# Nanobody recognition of DsrH

The target was DsrH, a sulfur relay protein from Colwellia. Its binding site spanned one face of a helix, the neighbouring strands and several loops. All structures and outcomes described here came from computation, and none was measured in an experiment.

Target sequence: MSMLHLVRTSAFQTSDFEQCLDVIQVNDTIVLLDDGCYNLSHDLWQQALSKIALPALYIVEAHAQARAITIDKEKINTLSLDALMTLICATEKSVTWQ

Starting nanobody: QVQLQESGGGLVQPGGSLRLSCAASGFTFIPLSESWVRQAPGEGREWVSFINTVIDRPYYADSVKGRFTIARDNVKNTLYLLMDSLKSDDTAVYYCAKSPLVVPPPGSAYWGQGTQVTVSS

Co-folded model of the target and the binder:
């Protein structure tokens, strides 16, 4: 059974993303949203890339754009709000890190 | 009951083309990936291609990149594999699969019966 991790906070300010990476399993999915979008620029993102295959790594595009975050598509996939809702509805288990 | 039925295989010459189809019914979950896997005689299963249904993004094994195209038709609930520039190394039974994972594990998911593709010189 896989877990959807919704990461809403920045590792520049909290330990939430670090704790997420400590418990994450190989088949899990990460979505960066809200201030969690800043994690794309954090050194910890390299750990996410080493633990989770790129097709399972997402950033909510609207939230990143609102924060003037440049998205490197070699490191993460963009996700529309509609696609986020589809992913949440299709996944049996989710955890929000906030 | 989940049902997957592959079709479109056959015998072709090197350089030829085929279109494989996979009809699906009976799913009780939303597939987050749909894939093609192949198995040559006496070999393990080899991942060929999958599509991430969340963002509609295809992925290909290096051995088939540029030659094969994965596509899906949500109205017909059908997955396709368009195969061009076929080589003898492509000879295998091709299976389609649907998975609740965005990256399908190699040996799991719901599988069809397979369709034989034979490329002979």
């Amino acid at each position: 059974m896989s877990m959807l991790h919704l990461v809403r906070t920045s590792a520049f300010q909290t330990s939430d993303f670090e704790q997420c990476l400590d418990v994450i399993q190989v088949n899990d999915t990460i979505v960066l949203l809200d201030d969690g979008c800043y994690n794309l620029s954090h050194d910890l993102w390299q750990q996410a890339l080493s633990k989770i295959a790129l097709p399972a790594l997402y950033i909510v595009e609207a939230h990143a754009q609102a924060r003037a975050i440049t998205i490197d598509k070699e490191k993460i996939n963009t996700l529309s709000l509609d696609a986020l809702m589809t992913l949440i509805c299709a996944t049996e288990k989710s955890v929000t890190w906030q | 009951q989940v049902q997957l039925q592959e079709s479109g295989g056959g015998l072709v010459q090197p350089g030829g083309s085929l279109r494989l189809s996979c009809a699906a019914s009976g799913f009780t979950f939303i597939p987050l990936s749909e894939s093609w896997v192949r198995q040559a005689p006496g070999e393990g299963r080899e991942w060929v291609s999958f599509i991430n249904t969340v963002i509609d993004r295809p992925y290909y094994a290096d051995s088939v990149k540029g030659r094969f195209t994965i596509a899906r038709d949500n109205v017909k609930n059908t997955l396709y594999l368009l195969m061009d520039s076929l080589k003898s190394d492509d000879t295998a039974v091709y299976y389609c699969a649907k998975s609740p994972l965005v990256v399908p594990p190699p040996g799991s998911a719901y599988w069809g019966q397979g369709t034989q593709v034979t490329v002979s010189s």

Residues are numbered sequentially along each chain, without an antibody numbering scheme. All mutations lay in the nanobody's binding loops, CDR1 to CDR3, and each round was built on the running best and compared with it.

## Contacts from the three binding loops

Round 1 made p.Ile55Phe + p.Tyr59Lys in CDR2, where Ile55 lay against target Tyr58 and Asn77, and Tyr59 against target Pro55. The variant ranked far worse and could not be placed reliably on DsrH. Phenylalanine may have crowded the strands, or lysine may have been a poor substitute for a ring beside proline.

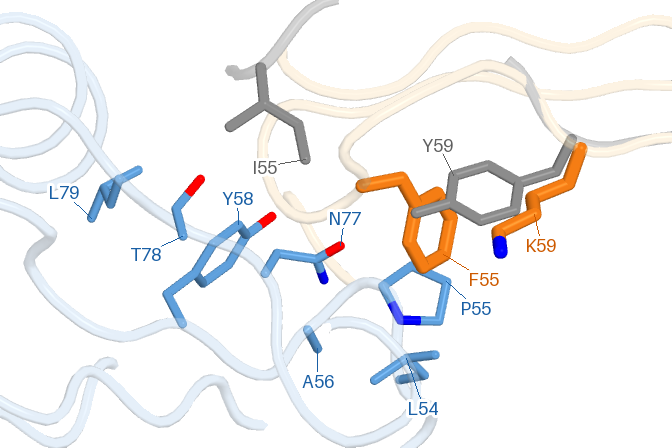
p.Ile55Phe + p.Tyr59Lys overlaid on the earlier pose near target Pro55, Tyr58 and Asn77, with old side chains gray, new ones orange and target residues blue. Throughout, dashed lines are the polar contacts of just the one model drawn; the description keeps to bonds found in a majority of the models.

Round 2 made p.Pro100Arg + p.Val102Pro in CDR3. Pro100 had no consistent partner, while Val102 rested on target Ala56. Predicted affinity was higher, and both mutations were carried forward. Pro102 kept the alanine contact, Arg100 grazed target Glu92, and binder Val54 shifted from the target helix to Tyr58. Charge attraction or a stiffer loop could have contributed.

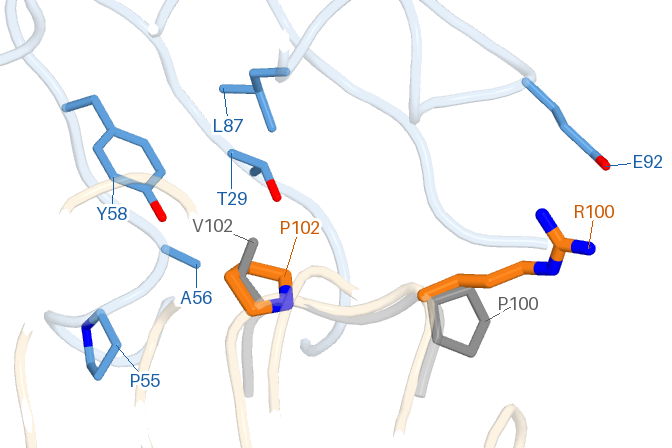
p.Pro100Arg + p.Val102Pro beside target Pro55, Ala56, Tyr58 and Glu92.

In round 3, p.Leu32Val + p.Ile55Tyr changed a CDR1 leucine touching target Ala90 and the isoleucine against target Tyr58 and Asn77. This pair ranked far worse, and no dependable binding geometry emerged. Together with round 1, it suggested that binder position 55 had little room for a ring, although neither aromatic was tested alone.

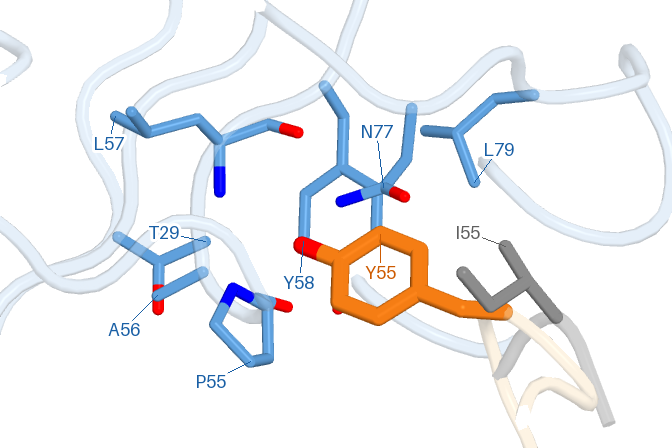
p.Ile55Tyr overlaid on the earlier pose near target Tyr58, Asn77 and Leu79.

Round 4, p.Ile30Lys + p.Leu32Val, altered two CDR1 residues that met target Ala90, Ile30 only lightly. Predicted affinity was lower. Lys30 brushed target Thr86 and Ala90, and Val32 settled on target Leu87. Binder Arg100 gained contact with target Glu92 and a hydrogen bond to the Ala90 backbone, but poorer nonpolar coverage of the helix may have outweighed these additions.

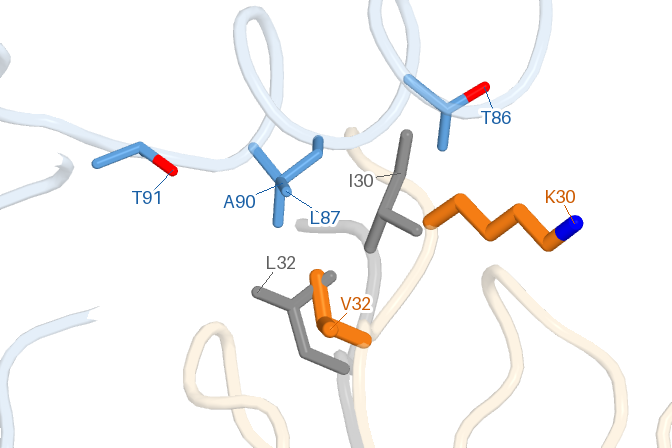
p.Ile30Lys + p.Leu32Val beside target Thr86, Leu87 and Ala90.

## CDR2 around target Tyr58

Round 5 introduced p.Asn52Asp + p.Val54Ile. Asn52 had hydrogen-bonded to target Tyr58 and the Pro55 backbone, and Val54 had leaned on the same tyrosine. The variant ranked better and became the running best. Asp52 kept only the tyrosine bond, while Ile54 reached Ala83, Thr86 and Leu87 on the target helix.

Elsewhere, binder Leu32 met target Leu87, binder Arg57 bonded to the target Lys73 backbone, and binder Tyr59 bonded to target Asn77. The larger isoleucine plausibly fitted the helix more fully, and a carboxylate is a good acceptor for a tyrosine hydroxyl, but the two effects were not separated.

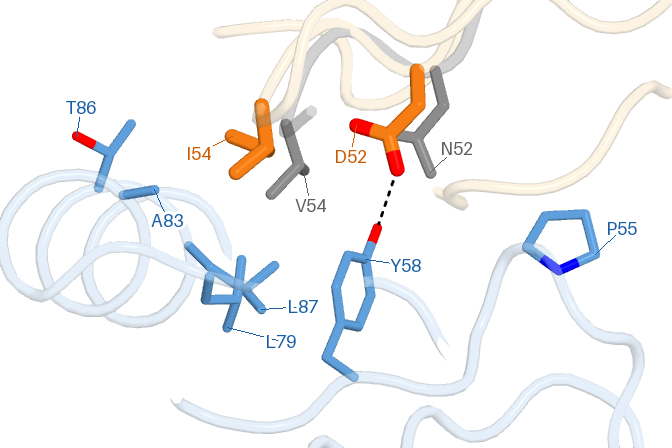
p.Asn52Asp + p.Val54Ile with target Pro55, Tyr58, Ala83, Thr86 and Leu87.

Round 6 tried p.Asp52Glu + p.Tyr59Arg, replacing the aspartate bonded to target Tyr58 and the tyrosine spanning target Pro55 and Asn77. Predicted affinity was far lower, and the pose became uncertain. Glutamate may have been too long for the hydrogen bond, or, as in round 1, a flexible cation may have failed to replace the ring.

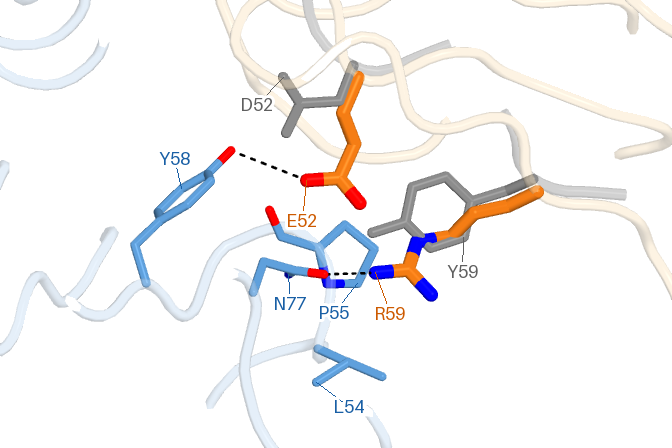
p.Asp52Glu + p.Tyr59Arg near target Pro55, Tyr58 and Asn77.

## The target loops and their neighbours

Round 7 combined p.Phe50Val + p.Leu101His. Phe50 in CDR2 had covered target Pro55, and Leu101 in CDR3 had touched target Asn27. The result ranked far worse. Val50 made no lasting contact, although His101 hydrogen-bonded to target Ser2, and binder Tyr59 and Pro105 met target Leu54 and Asn27, respectively. Aromatic rings stack well on proline, so losing Phe50 was a plausible cause.

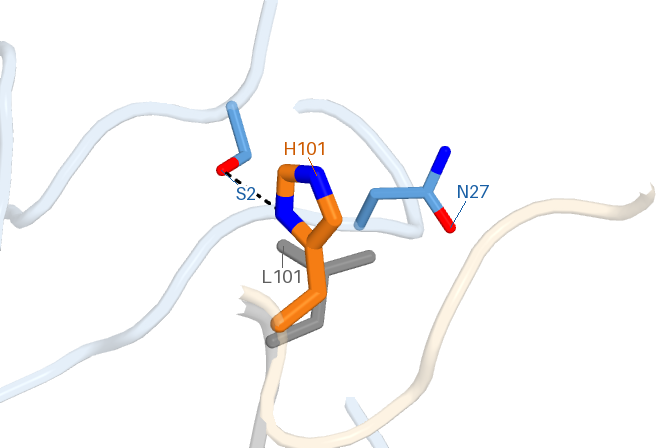
p.Leu101His beside target Ser2 and Asn27.

In round 8, p.Leu101His + p.Pro102Val replaced the leucine at target Asn27 and the proline at target Pro55 and Ala56. The ranking was essentially unchanged, and the running best stayed. His101 again bonded to target Ser2, while Val102 touched target Pro55 and Tyr58. Either both mutations were nearly neutral or they offset each other; the first reading would implicate p.Phe50Val in round 7.

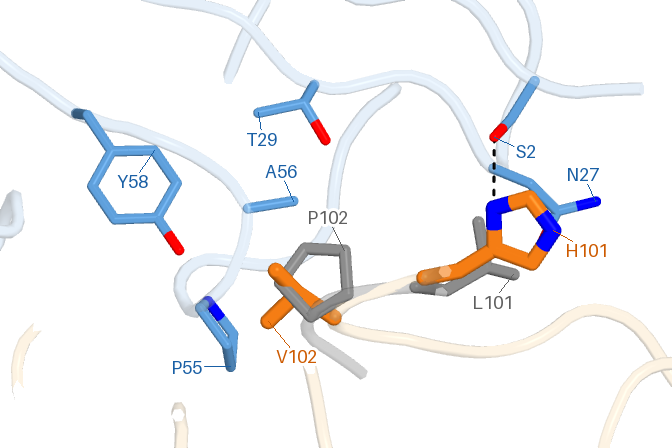
p.Leu101His + p.Pro102Val with target Ser2, Asn27, Pro55 and Tyr58.

Round 9 made p.Ile54Asp + p.Arg57Gln in CDR2. Ile54 had lain on the target helix, and Arg57 had bonded to target Asn77 and the Lys73 backbone. The variant ranked far worse and yielded no trustworthy pose. Burying a charge against a largely nonpolar patch was probably costly, and the shorter glutamine may have missed arginine's partners.

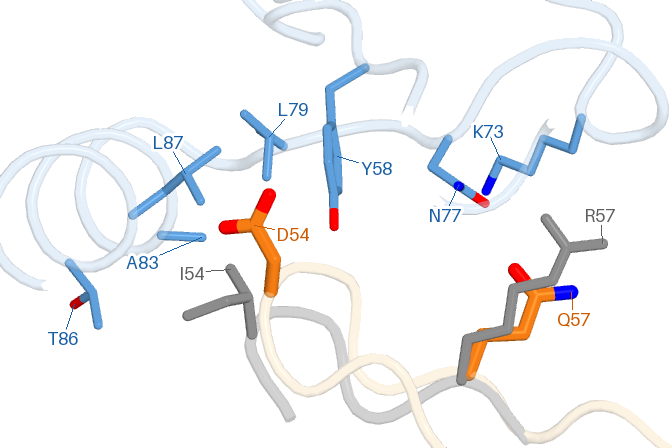
p.Ile54Asp + p.Arg57Gln overlaid on the earlier pose near target Lys73, Asn77, Ala83 and Leu87.

Round 10 made p.Pro102Val + p.Pro105Arg in CDR3. Pro102 had sat on target Pro55 and Ala56, whereas Pro105 had no stable partner. Predicted affinity was higher, making this the running best. Val102 contacted target Ala56 and Tyr58, Arg105 hydrogen-bonded to target Asn27, and binder Ile30 closed onto target Ala90. The new bond offered a likely explanation, though valine's packing or the removal of two prolines could also have helped.

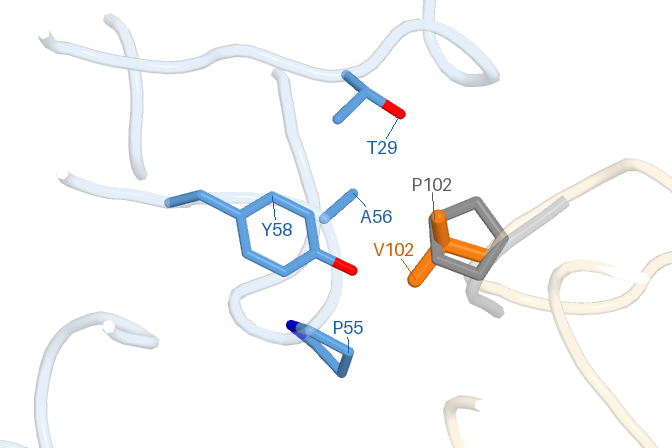
p.Pro102Val beside target Thr29, Pro55, Ala56 and Tyr58.

With p.Arg57Ala + p.Leu101Val, round 11 shortened the arginine bonded to target Asn77 and the leucine touching target Asn27. It ranked far worse. Val101 kept its contact, but Ala57 had none to speak of, and binder Tyr59 also lost its bond to target Asn77. Leaving that asparagine without these partners probably accounted for much of the decline.

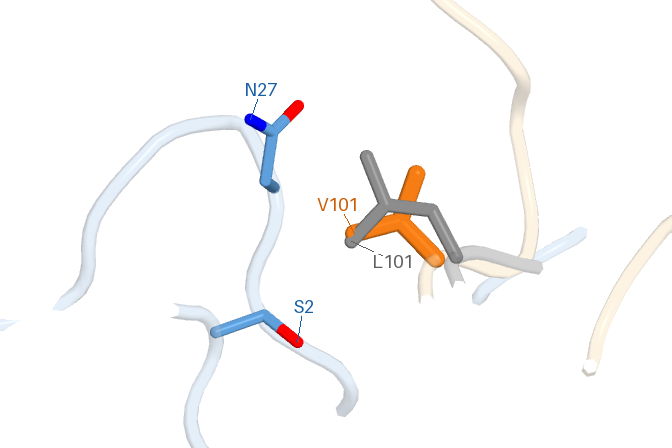
p.Leu101Val near target Ser2 and Asn27.

## The target helix and Pro55

Round 12 tested p.Leu32Phe + p.Val103Ile, enlarging the CDR1 residue on target Leu87 and a CDR3 residue on target Pro55. Predicted affinity was lower. Both contacts persisted and Phe32 also reached target Tyr58, but binder Val102 lost that tyrosine and binder Ile30 lost target Ala90. The added bulk seemed to displace neighbouring side chains.

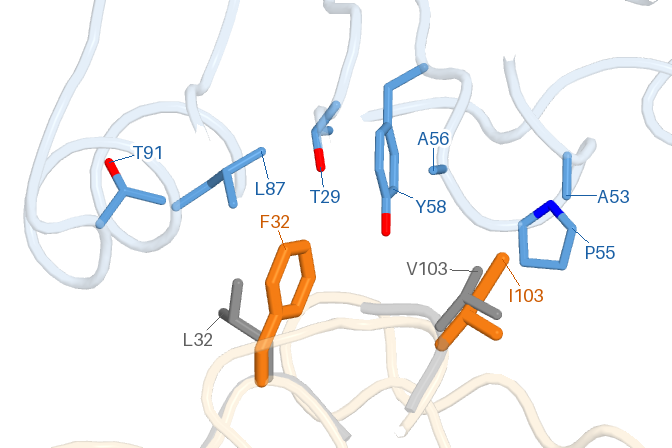
p.Leu32Phe + p.Val103Ile with target Pro55, Tyr58 and Leu87.

In round 13, p.Ile30Val + p.Phe50Leu changed the residues lying on target Ala90 and Pro55, respectively. The design ranked far worse. Val30 only skimmed the alanine, and Leu50 held no regular contact. Binder Val102 moved from target Tyr58 to Pro55, and binder Arg100 no longer lay against target Glu92. As in round 7, an aliphatic residue apparently could not replace Phe50, though the shorter Val30 may have shared the blame.

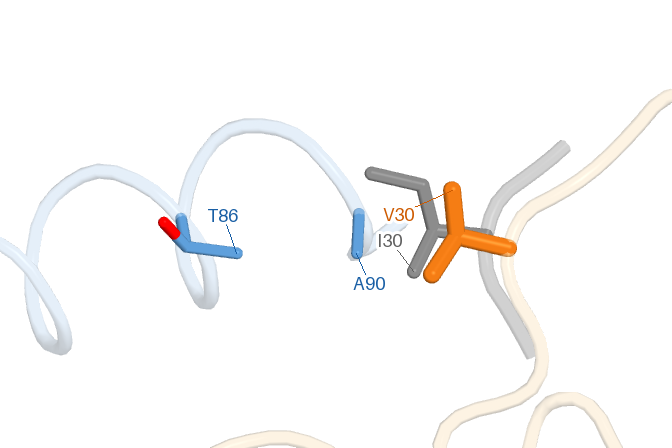
p.Ile30Val beside target Thr86 and Ala90.

Round 14 paired p.Phe50Val + p.Ile54Trp, at the contacts with target Pro55 and with target Ala83, Thr86 and Leu87. Predicted affinity was far lower, and no convincing complex was obtained. Tryptophan may have been too large for the helix patch, but every other variant lacking Phe50 had also fared badly.

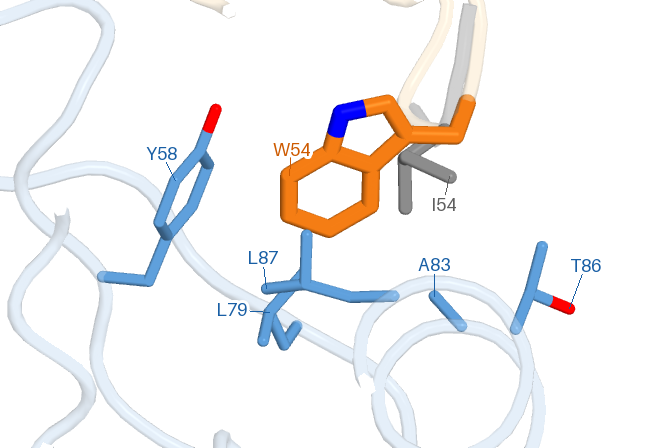
p.Ile54Trp near target Tyr58, Ala83, Thr86 and Leu87.

## Polar contacts at target Tyr58, Glu92 and Asn27

Round 15 introduced p.Asp52Pro + p.Arg100Ser. Asp52 had bonded to target Tyr58, and Arg100 by then formed a salt bridge with target Glu92. The variant ranked far worse. Pro52 scarcely reached the tyrosine, and Ser100 found no steady partner. Nonpolar contacts also rearranged, with binder Ile54 trading target Ala83 for Tyr58 and Leu79. Losing either polar interaction could have explained the decline.

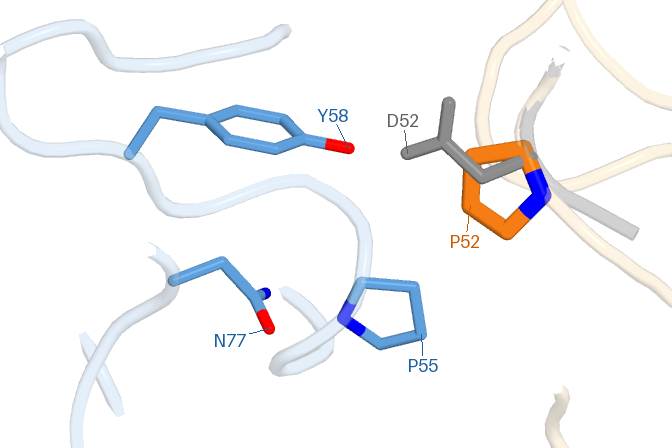
p.Asp52Pro beside target Pro55, Tyr58 and Asn77.

Round 16, p.Leu101His + p.Arg105Ile, changed the leucine resting on target Asn27 and the arginine bonded to it. Predicted affinity was far lower. His101 bonded to target Ser2, while Ile105 touched the asparagine without a hydrogen bond. Binder Ile30 and Val102 lost target Ala90 and Ala56, respectively. Since histidine had appeared tolerable in round 8, the loss of arginine was the likelier cause.

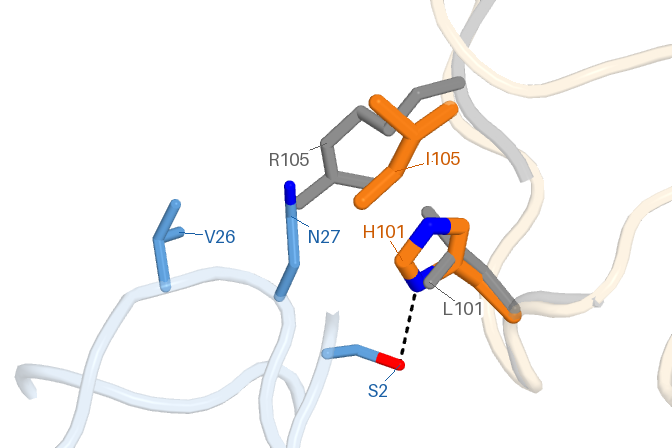
p.Leu101His + p.Arg105Ile with target Ser2, Val26 and Asn27.

## The interface as a whole

The best design overall came from round 10 and ranked far better than the start, with a confidently predicted interface. It carried p.Asn52Asp + p.Val54Ile + p.Pro100Arg + p.Pro105Arg, position 102 having returned to valine.

Final nanobody: QVQLQESGGGLVQPGGSLRLSCAASGFTFIPLSESWVRQAPGEGREWVSFIDTIIDRPYYADSVKGRFTIARDNVKNTLYLLMDSLKSDDTAVYYCAKSRLVVPRPGSAYWGQGTQVTVSS

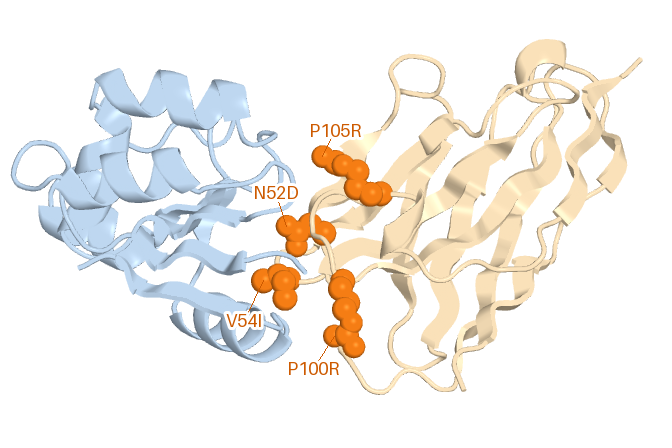
The final complex, with DsrH pale blue, the nanobody pale orange and side chains differing from the start as orange spheres.

The predictions favored a closely fitted nonpolar centre, although paired mutations left each residue's share uncertain. Aliphatic binder residues Ile30, Leu32 and Ile54 covered the target helix, and binder Ile55 lay on the strands. The binder's aromatic Phe50 and Tyr59, with Val103, surrounded target Pro55, while binder position 102 accepted a compact valine or proline.

Around that centre they favored matched polar groups on the binder: a short acceptor at 52 for target Tyr58, Arg57 and Tyr59 for target Asn77, Arg100 for target Glu92, and Arg105 for target Asn27. They disfavored designs with rings at binder positions 32, 54 or 55, a charge at 30 or 54, smaller side chains at 30 or 32, glutamate or proline at 52, no aromatic at 50 or 59, or shorter replacements for those arginines.